# Fitting a nanobody to a PDZ domain

The nanobody in this study covers a surface made of a proline-containing loop, neighbouring strands and parts of two helices, with several arginines among them. The target is a PDZ domain-containing protein from Nephilidae.

Target sequence: MSAKCIWVQLNGPPWGFRMKEEIKGDGASLVVSRVNSKGREQGLKEGDRVLSVNGQPTAEMTHADAQRVIRESSSGIELQIERYSI

Starting nanobody: QVQLVESGGGSVQAGGSLRLSCAASGVLSNVWYIGWFRQAPGKQREFVAAIDTEDGTAYYADSVKGRFTITRDNAKNTMYLQMDSLKPEDTAVYYCNANVERSPESDYDYWGQGTQVTVSS

The predicted pose of the binder on its target:
Amino acid sequence: MSAKCIWVQLNGPPWGFRMKEEIKGDGASLVVSRVNSKGREQGLKEGDRVLSVNGQPTAEMTHADAQRVIRESSSGIELQIERYSI
Amino acid sequence: QVQLVESGGGSVQAGGSLRLSCAASGVLSNVWYIGWFRQAPGKQREFVAAIDTEDGTAYYADSVKGRFTITRDNAKNTMYLQMDSLKPEDTAVYYCNANVERSPESDYDYWGQGTQVTVSS
């Protein structure tokens, strides 16, 4: 199993994706759970794990904090995501 | 097919309030978001506010935060935009918008015809 880190630029609300907290064994992570056409065109895919929001690692924030940062943004945001390939 | 009909636009003096309504009809299952955009003369259409239908989260453009409130009455398939403390910069045609997923990986934006809001100083 391989994973790669990808930077995704989102242009502003409405964001075109939804996230959920996913619990695996030893921790929770933020995962892109759904993506519409806007989100897909900007480079997101379902299953992407969100590693940072505007350069701030998600390991340093709660899920609620990450959602708040996105919700309060009125311009573009930059995500770093980790994506599996099989 | 989705149809969106705006109402409630008009003219007010700066500092005044207006409430826009958007009545939605047609096939409304799988709506991603419903919201408002606006377009002033000579400018590009810009986002104003939206509700994500999954959890009811409201999003606002920075220029309207604290002055505008978006709400939804699911029983009536109607969305409202309460606009308080209006400024001349808010003058625009306001469009109701819905993003609707018609099939997996296939979604479409639907737009109303627009309603004029004019704020005089």

All structures and changes in binding described here are computed, not measured. Each variant is made from and compared with the reference, the best design so far. Numbering is sequential along each chain rather than by an antibody scheme, and residues belong to the nanobody unless assigned to the target.

## Variant 1

With p.Tyr33Lys + p.Asp52Gln + p.Tyr59Ala + p.Asp107Ser, predicted affinity is far lower. In the reference, the tyrosines lie against the target's proline loop, while Asp52 and Asp107 form salt bridges with target Arg18 and Arg40, respectively. Both rings and both charges disappear together, and the variant cannot be placed reliably.

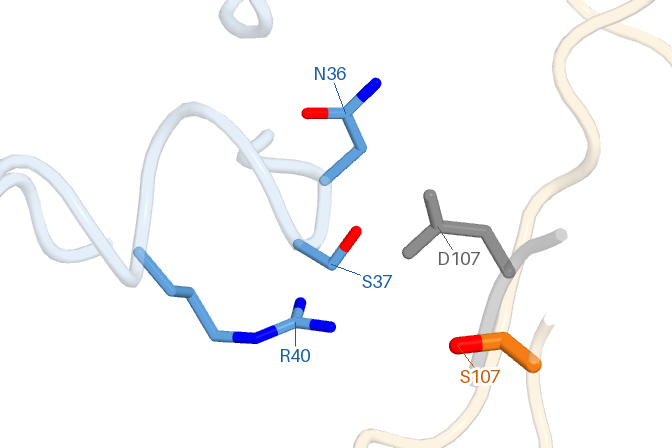
The p.Asp107Ser mutation overlaid on the reference pose, with the old side chain gray, the new one orange, and target Asn36, Ser37 and Arg40 blue. Each close-up shows one of several predicted models, with close polar atoms joined by dashes; a bond that most other predictions lack is treated as absent in the text.

## Variant 2

The pair p.Thr57Phe + p.Tyr59His gives higher predicted affinity and becomes the reference. In CDR2, Phe57 offers target Arg71 a broader face than threonine does. His59 gives up tyrosine's contact with target Trp15 but gains a hydrogen bond to the target's Arg71 backbone. Either change could supply the benefit.

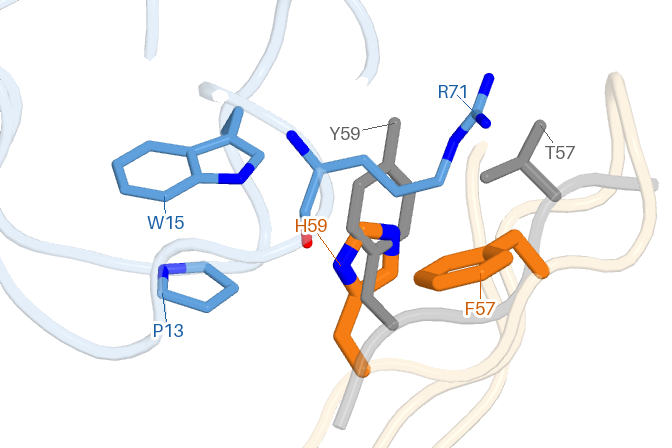
Mutations p.Thr57Phe + p.Tyr59His beside target Pro13, Trp15 and Arg71.

## Variant 3

After p.Glu105His, predicted affinity is essentially unchanged, and the mutation is not kept. This CDR3 position hydrogen-bonds to target Arg40 through its own backbone, which histidine can do as readily as glutamate.

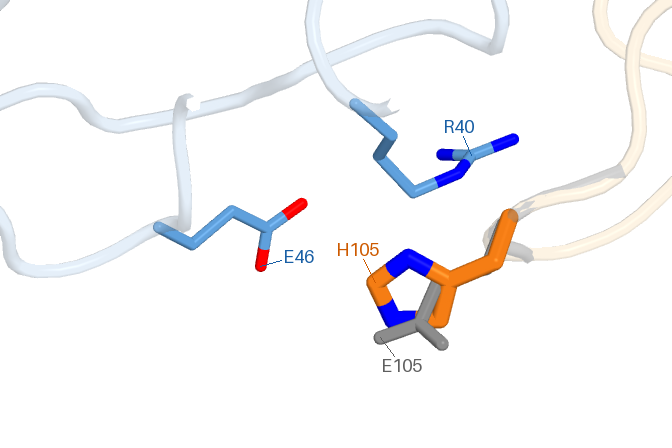
The p.Glu105His site with target Arg40 and Glu46.

## Variant 4

Combining p.Glu54Gln + p.Asp55Leu + p.Phe57Ile + p.Asp107Pro lowers predicted affinity sharply. The three replaced acids pair with target Arg18, Arg71 and Arg40 in the reference, and proline may also distort CDR3. No dependable pose emerges to help separate these effects.

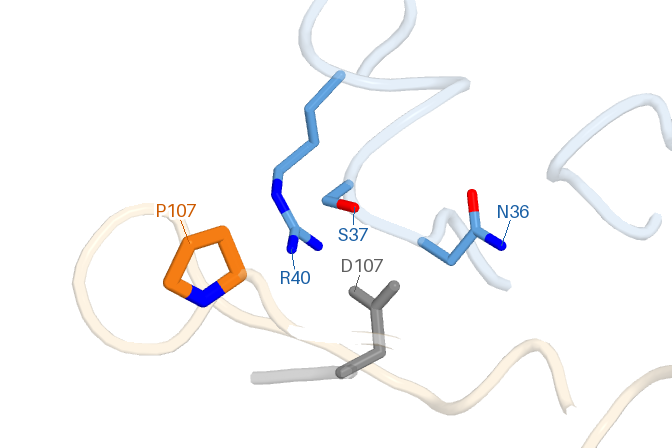
The p.Asp107Pro mutation overlaid on the reference pose, near target Asn36, Ser37 and Arg40.

## Variant 5

For p.Glu101Asn, predicted affinity is lower. Glu101 forms a salt bridge with target Arg34, whereas the shorter, neutral asparagine only grazes target Val35 and Asn36. Losing touch with the arginine is the likely cost.

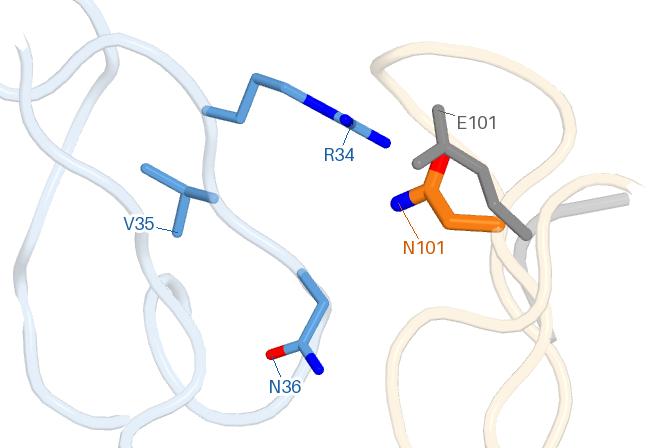
The p.Glu101Asn site with target Arg34, Val35 and Asn36.

## Variant 6

The mutation p.Asn99Ser makes predicted affinity much lower. Serine fails to maintain the hydrogen bond to target Asn36. Further along CDR3, Glu105 and Asp107 lose their bonds to target Arg40, and Asp107 no longer rests against target Ser37. Asn99 therefore seems to position the loop.

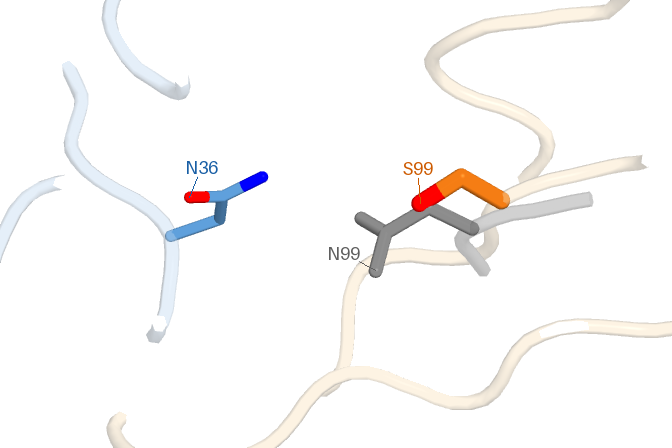
The p.Asn99Ser mutation beside target Asn36.

## Variant 7

Introducing p.Glu54Met lowers predicted affinity. Methionine still lies against target Arg18 but cannot form glutamate's salt bridge, suggesting that contact alone does not replace charge pairing here.

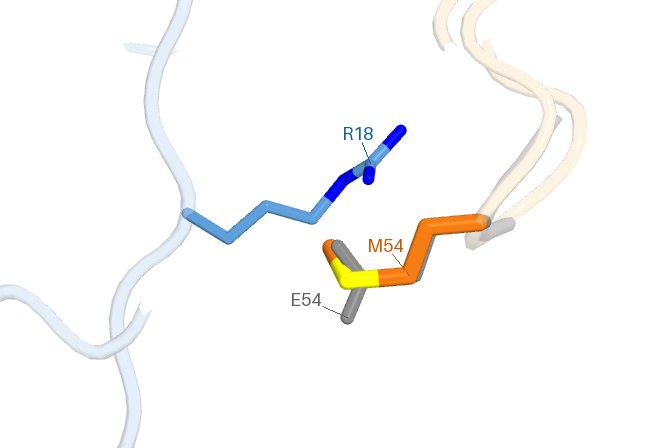
The p.Glu54Met mutation beside target Arg18.

## Variant 8

With p.Asp107Leu, predicted affinity is far lower. Aspartate hydrogen-bonds to both the backbone and side chain of target Ser37 and pairs with target Arg40. Leucine has a similar branched shape but no polar side-chain atoms, and retains only the contact with target Asn36. The carboxylate appears to be what this site needs.

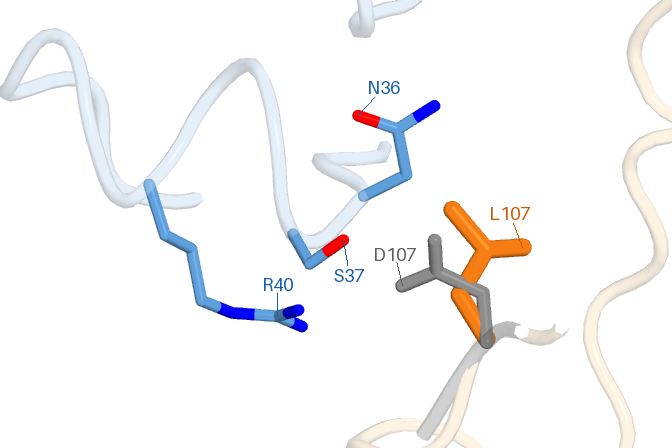
The p.Asp107Leu site with target Asn36, Ser37 and Arg40.

## Variant 9

Together, p.Tyr33Ser + p.Asp52Phe give much lower predicted affinity. One removes the ring beside target Pro14, and the other replaces a charged partner of target Arg18 with a bulky hydrophobe. The resulting pose is uncertain, as is each mutation's share of the loss.

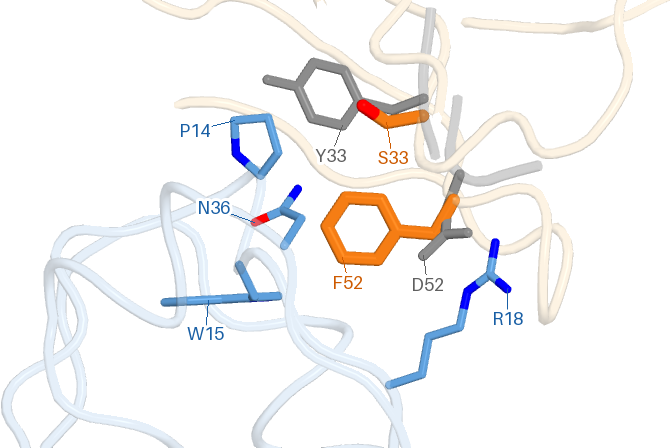
Mutations p.Tyr33Ser + p.Asp52Phe with target Pro14, Trp15, Arg18 and Asn36.

## Variant 10

For p.Asp52Ser + p.Thr53Val + p.Glu54Gly + p.Glu101Asp, predicted affinity is lower. Asp101 preserves the salt bridge to target Arg34, but both CDR2 bridges to target Arg18 vanish, which probably matters more. A backbone hydrogen bond to target Arg18 also shifts from the nanobody's Trp32 to its Val31.

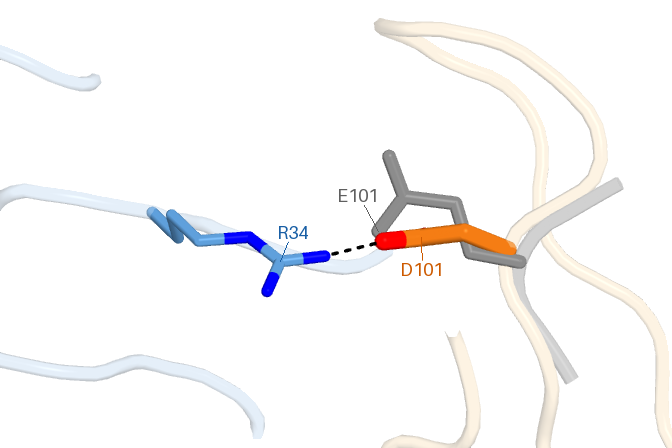
The p.Glu101Asp mutation beside target Arg34.

## Variant 11

The set p.Tyr33Pro + p.Thr53Asn + p.Phe57Arg + p.Asp107Glu yields far lower predicted affinity. Arg57 may repel target Arg71, Pro33 lacks an aromatic ring, and Glu107 may be too long for aspartate's hydrogen-bond network. Without a trustworthy pose, these remain conjectures.

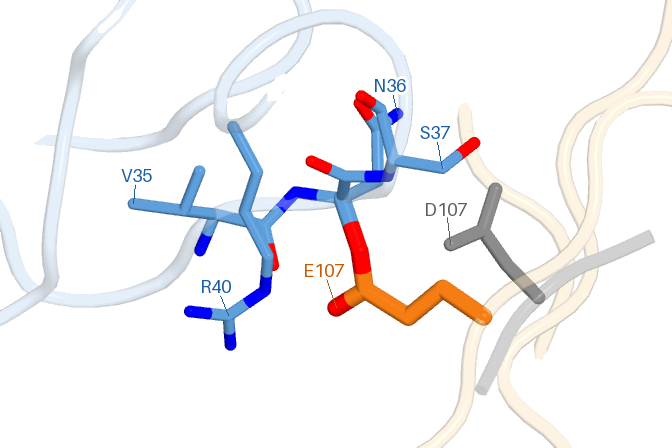
The p.Asp107Glu site with target Val35, Asn36, Ser37 and Arg40.

## Variant 12

With p.Tyr33Trp, predicted affinity is higher, and this variant becomes the reference. Tryptophan keeps the CDR1 contact with target Pro14 and also reaches target Asn36 and Lys38. Its larger ring system plausibly covers surface that tyrosine leaves exposed.

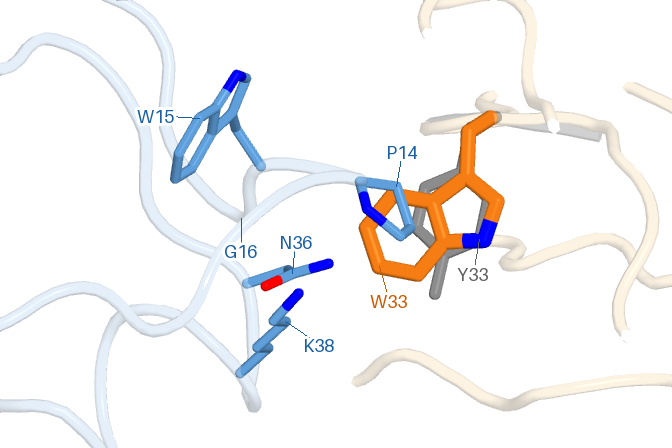
The p.Tyr33Trp site with target Pro14, Asn36, Lys38 and neighbours.

## Variant 13

Applying p.Trp33Tyr + p.Phe57Thr + p.His59Tyr + p.Tyr108Asp lowers predicted affinity greatly, and no reliable pose is found. The first three mutations restore the starting sequence, which does have a defined interface, so Asp108 is implicated too. Tyr108 makes no persistent target contact and may instead support the shape of CDR3.

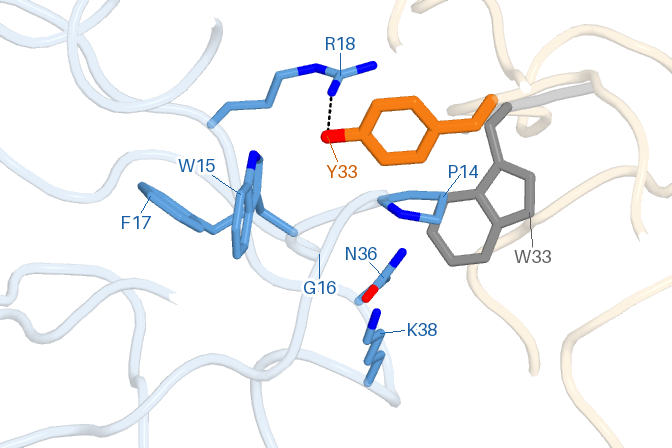
The p.Trp33Tyr site with target Pro14, Asn36, Lys38 and neighbours.

## Variant 14

After p.Glu54Arg + p.Asp55Tyr + p.Glu101Asp + p.Glu105Gln, predicted affinity is much lower, and the complex is poorly defined. Three negative charges are removed, and a positive one replaces a partner of target Arg18. Electrostatic mismatch is a reasonable explanation, though no mutation is isolated.

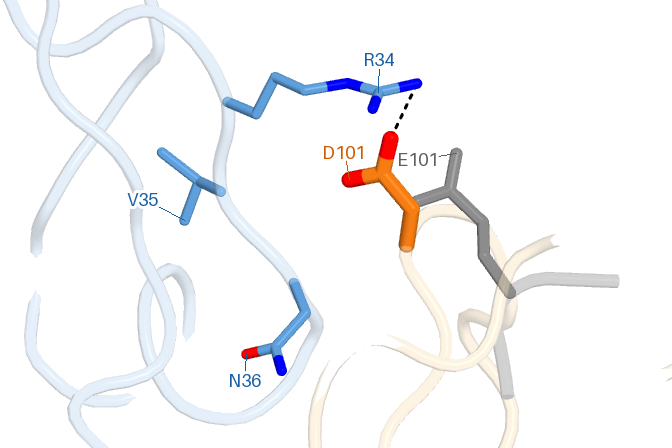
The p.Glu101Asp site with target Arg34, Val35 and Asn36.

## Variant 15

The mutation p.Thr53Ser leaves predicted affinity about level, so the reference stands. Both side chains merely brush target Arg18, and threonine's extra methyl group seems to contribute little.

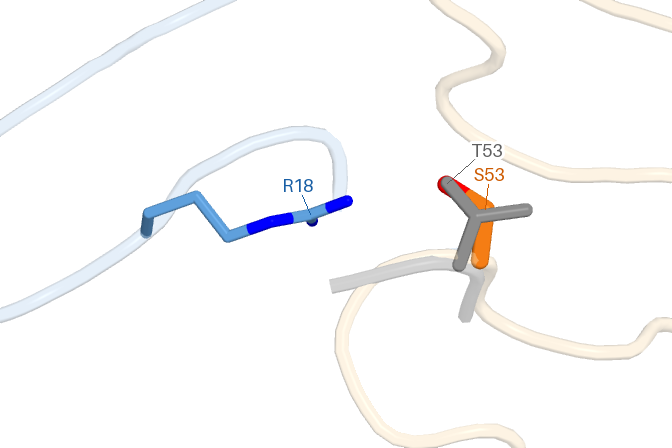
The p.Thr53Ser mutation beside target Arg18.

## Variant 16

For p.Phe57Leu + p.Asp107Leu, predicted affinity is far lower, with no convincing pose. Leu57 removes the ring lying against target Arg71 and Glu72. Leu107 cannot form the polar bonds to target Ser37 and Arg40 and, judging from variant 8, could alone account for a large loss.

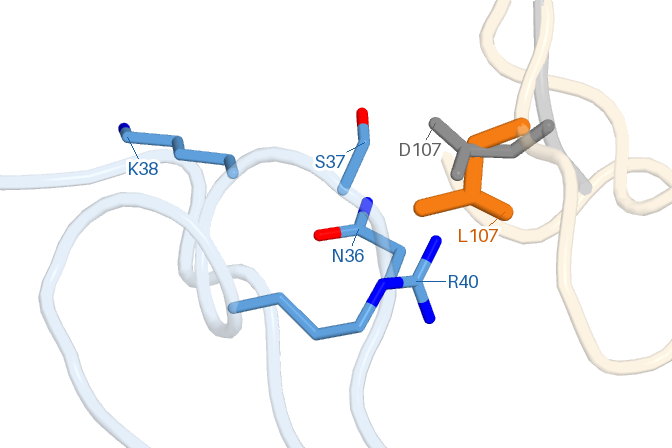
The p.Asp107Leu mutation overlaid on the reference pose, near target Asn36, Ser37, Lys38 and Arg40.

## Variant 17

Pairing p.Trp32Phe + p.Trp33Tyr makes predicted affinity much lower. Tyr33 loses the reach to target Asn36 and Lys38, while Phe32 touches the same target stretches as tryptophan, Gly16 to Arg18 and Arg34 to Asn36. The drop exceeds the gain in variant 12, hinting that the smaller ring at 32 has a cost the contacts do not reveal.

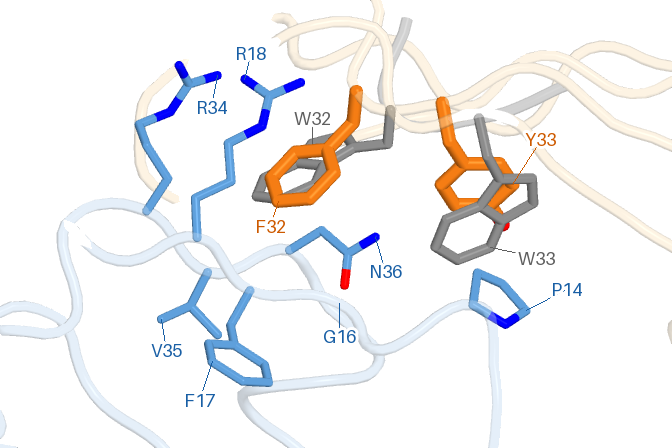
Mutations p.Trp32Phe + p.Trp33Tyr with target Pro14, Gly16 to Arg18 and Arg34 to Asn36.

## Variant 18

Combining p.Val31Tyr + p.Thr53Ser + p.His59Tyr + p.Glu101Gln gives higher predicted affinity, and all four enter the reference. Ser53 hydrogen-bonds to target Arg18. Tyr59 regains target Trp15 and hydrogen-bonds to target Arg71, which also acquires a salt bridge from the nanobody's Glu54.

These gains apparently outweigh the loss of position 101's bridge to target Arg34 and of Phe37's contact with target Pro14. Tyr31 has no lasting target contact, and no single mutation can be credited.

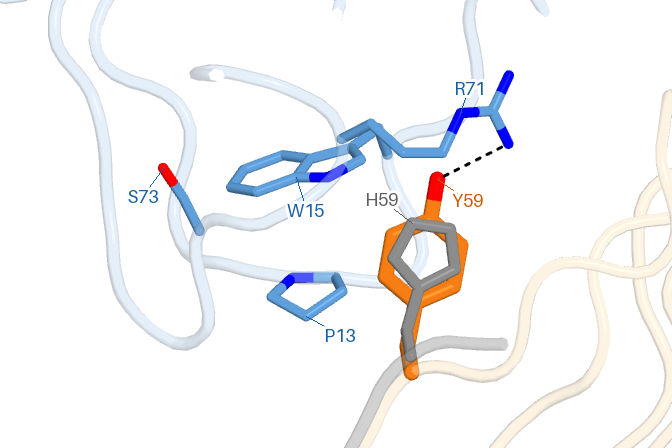
The p.His59Tyr site with target Pro13, Trp15, Arg71 and Ser73.

## Variant 19

With p.Trp33Tyr + p.Ser53Thr + p.Glu54Asp + p.Gln101Glu, predicted affinity is lower. Tyr33 touches only target Pro14, Thr53 loses the hydrogen bond to target Arg18, and the shorter Asp54 bridges to neither target Arg18 nor Arg71. Glu101 recovers its salt bridge to target Arg34, but this seems insufficient to compensate.

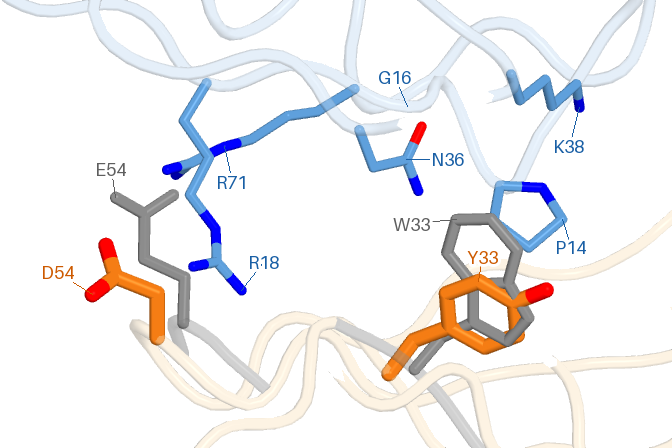
Mutations p.Trp33Tyr + p.Glu54Asp with target Pro14, Gly16, Arg18, Asn36, Lys38 and Arg71.

## What this surface asks of a binder

The best design is variant 18, whose predicted affinity is far higher than that of the start and whose interface is modelled with confidence. Its net changes are p.Val31Tyr + p.Tyr33Trp + p.Thr53Ser + p.Thr57Phe + p.Glu101Gln.

Final sequence: QVQLVESGGGSVQAGGSLRLSCAASGVLSNYWWIGWFRQAPGKQREFVAAIDSEDGFAYYADSVKGRFTITRDNAKNTMYLQMDSLKPEDTAVYYCNANVQRSPESDYDYWGQGTQVTVSS

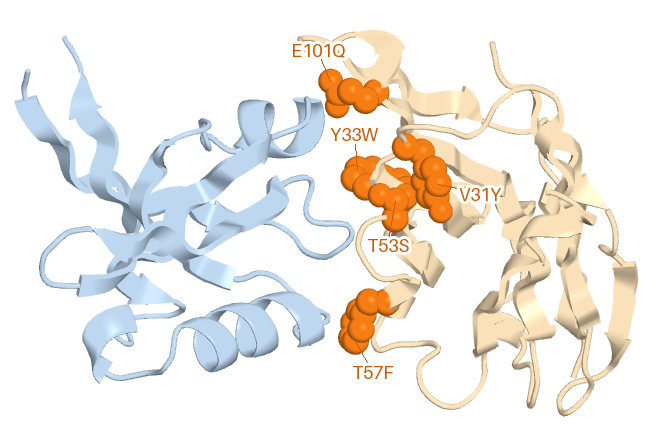
The final complex, with the target pale blue, the nanobody pale orange and side chains that differ from the start as orange spheres.

The predictions favor large aromatic side chains in CDR1: Trp32 across the target's strands, and Trp33 spanning target Pro14, Asn36 and Lys38. Framework Phe47 covers the target's Pro13 and Pro14. Phe57 and Tyr59 meet target Arg71, although their merits are seen only in combinations.

Around these rings, the predictions favor polar groups with the proper reach. Asp52, Glu54 and Asp55 form an acidic cluster facing target Arg18 and Arg71, with a hydrogen bond from Ser53 alongside. In CDR3, Asn99 engages target Asn36, and Asp107 holds target Ser37 and Arg40. The salt bridge from position 101 appears useful, but can be given up alongside gains elsewhere.

The changes to avoid are shrinking the CDR1 tryptophans, stripping or reversing the negative charge of CDR2, shortening Asn99 and replacing Asp107.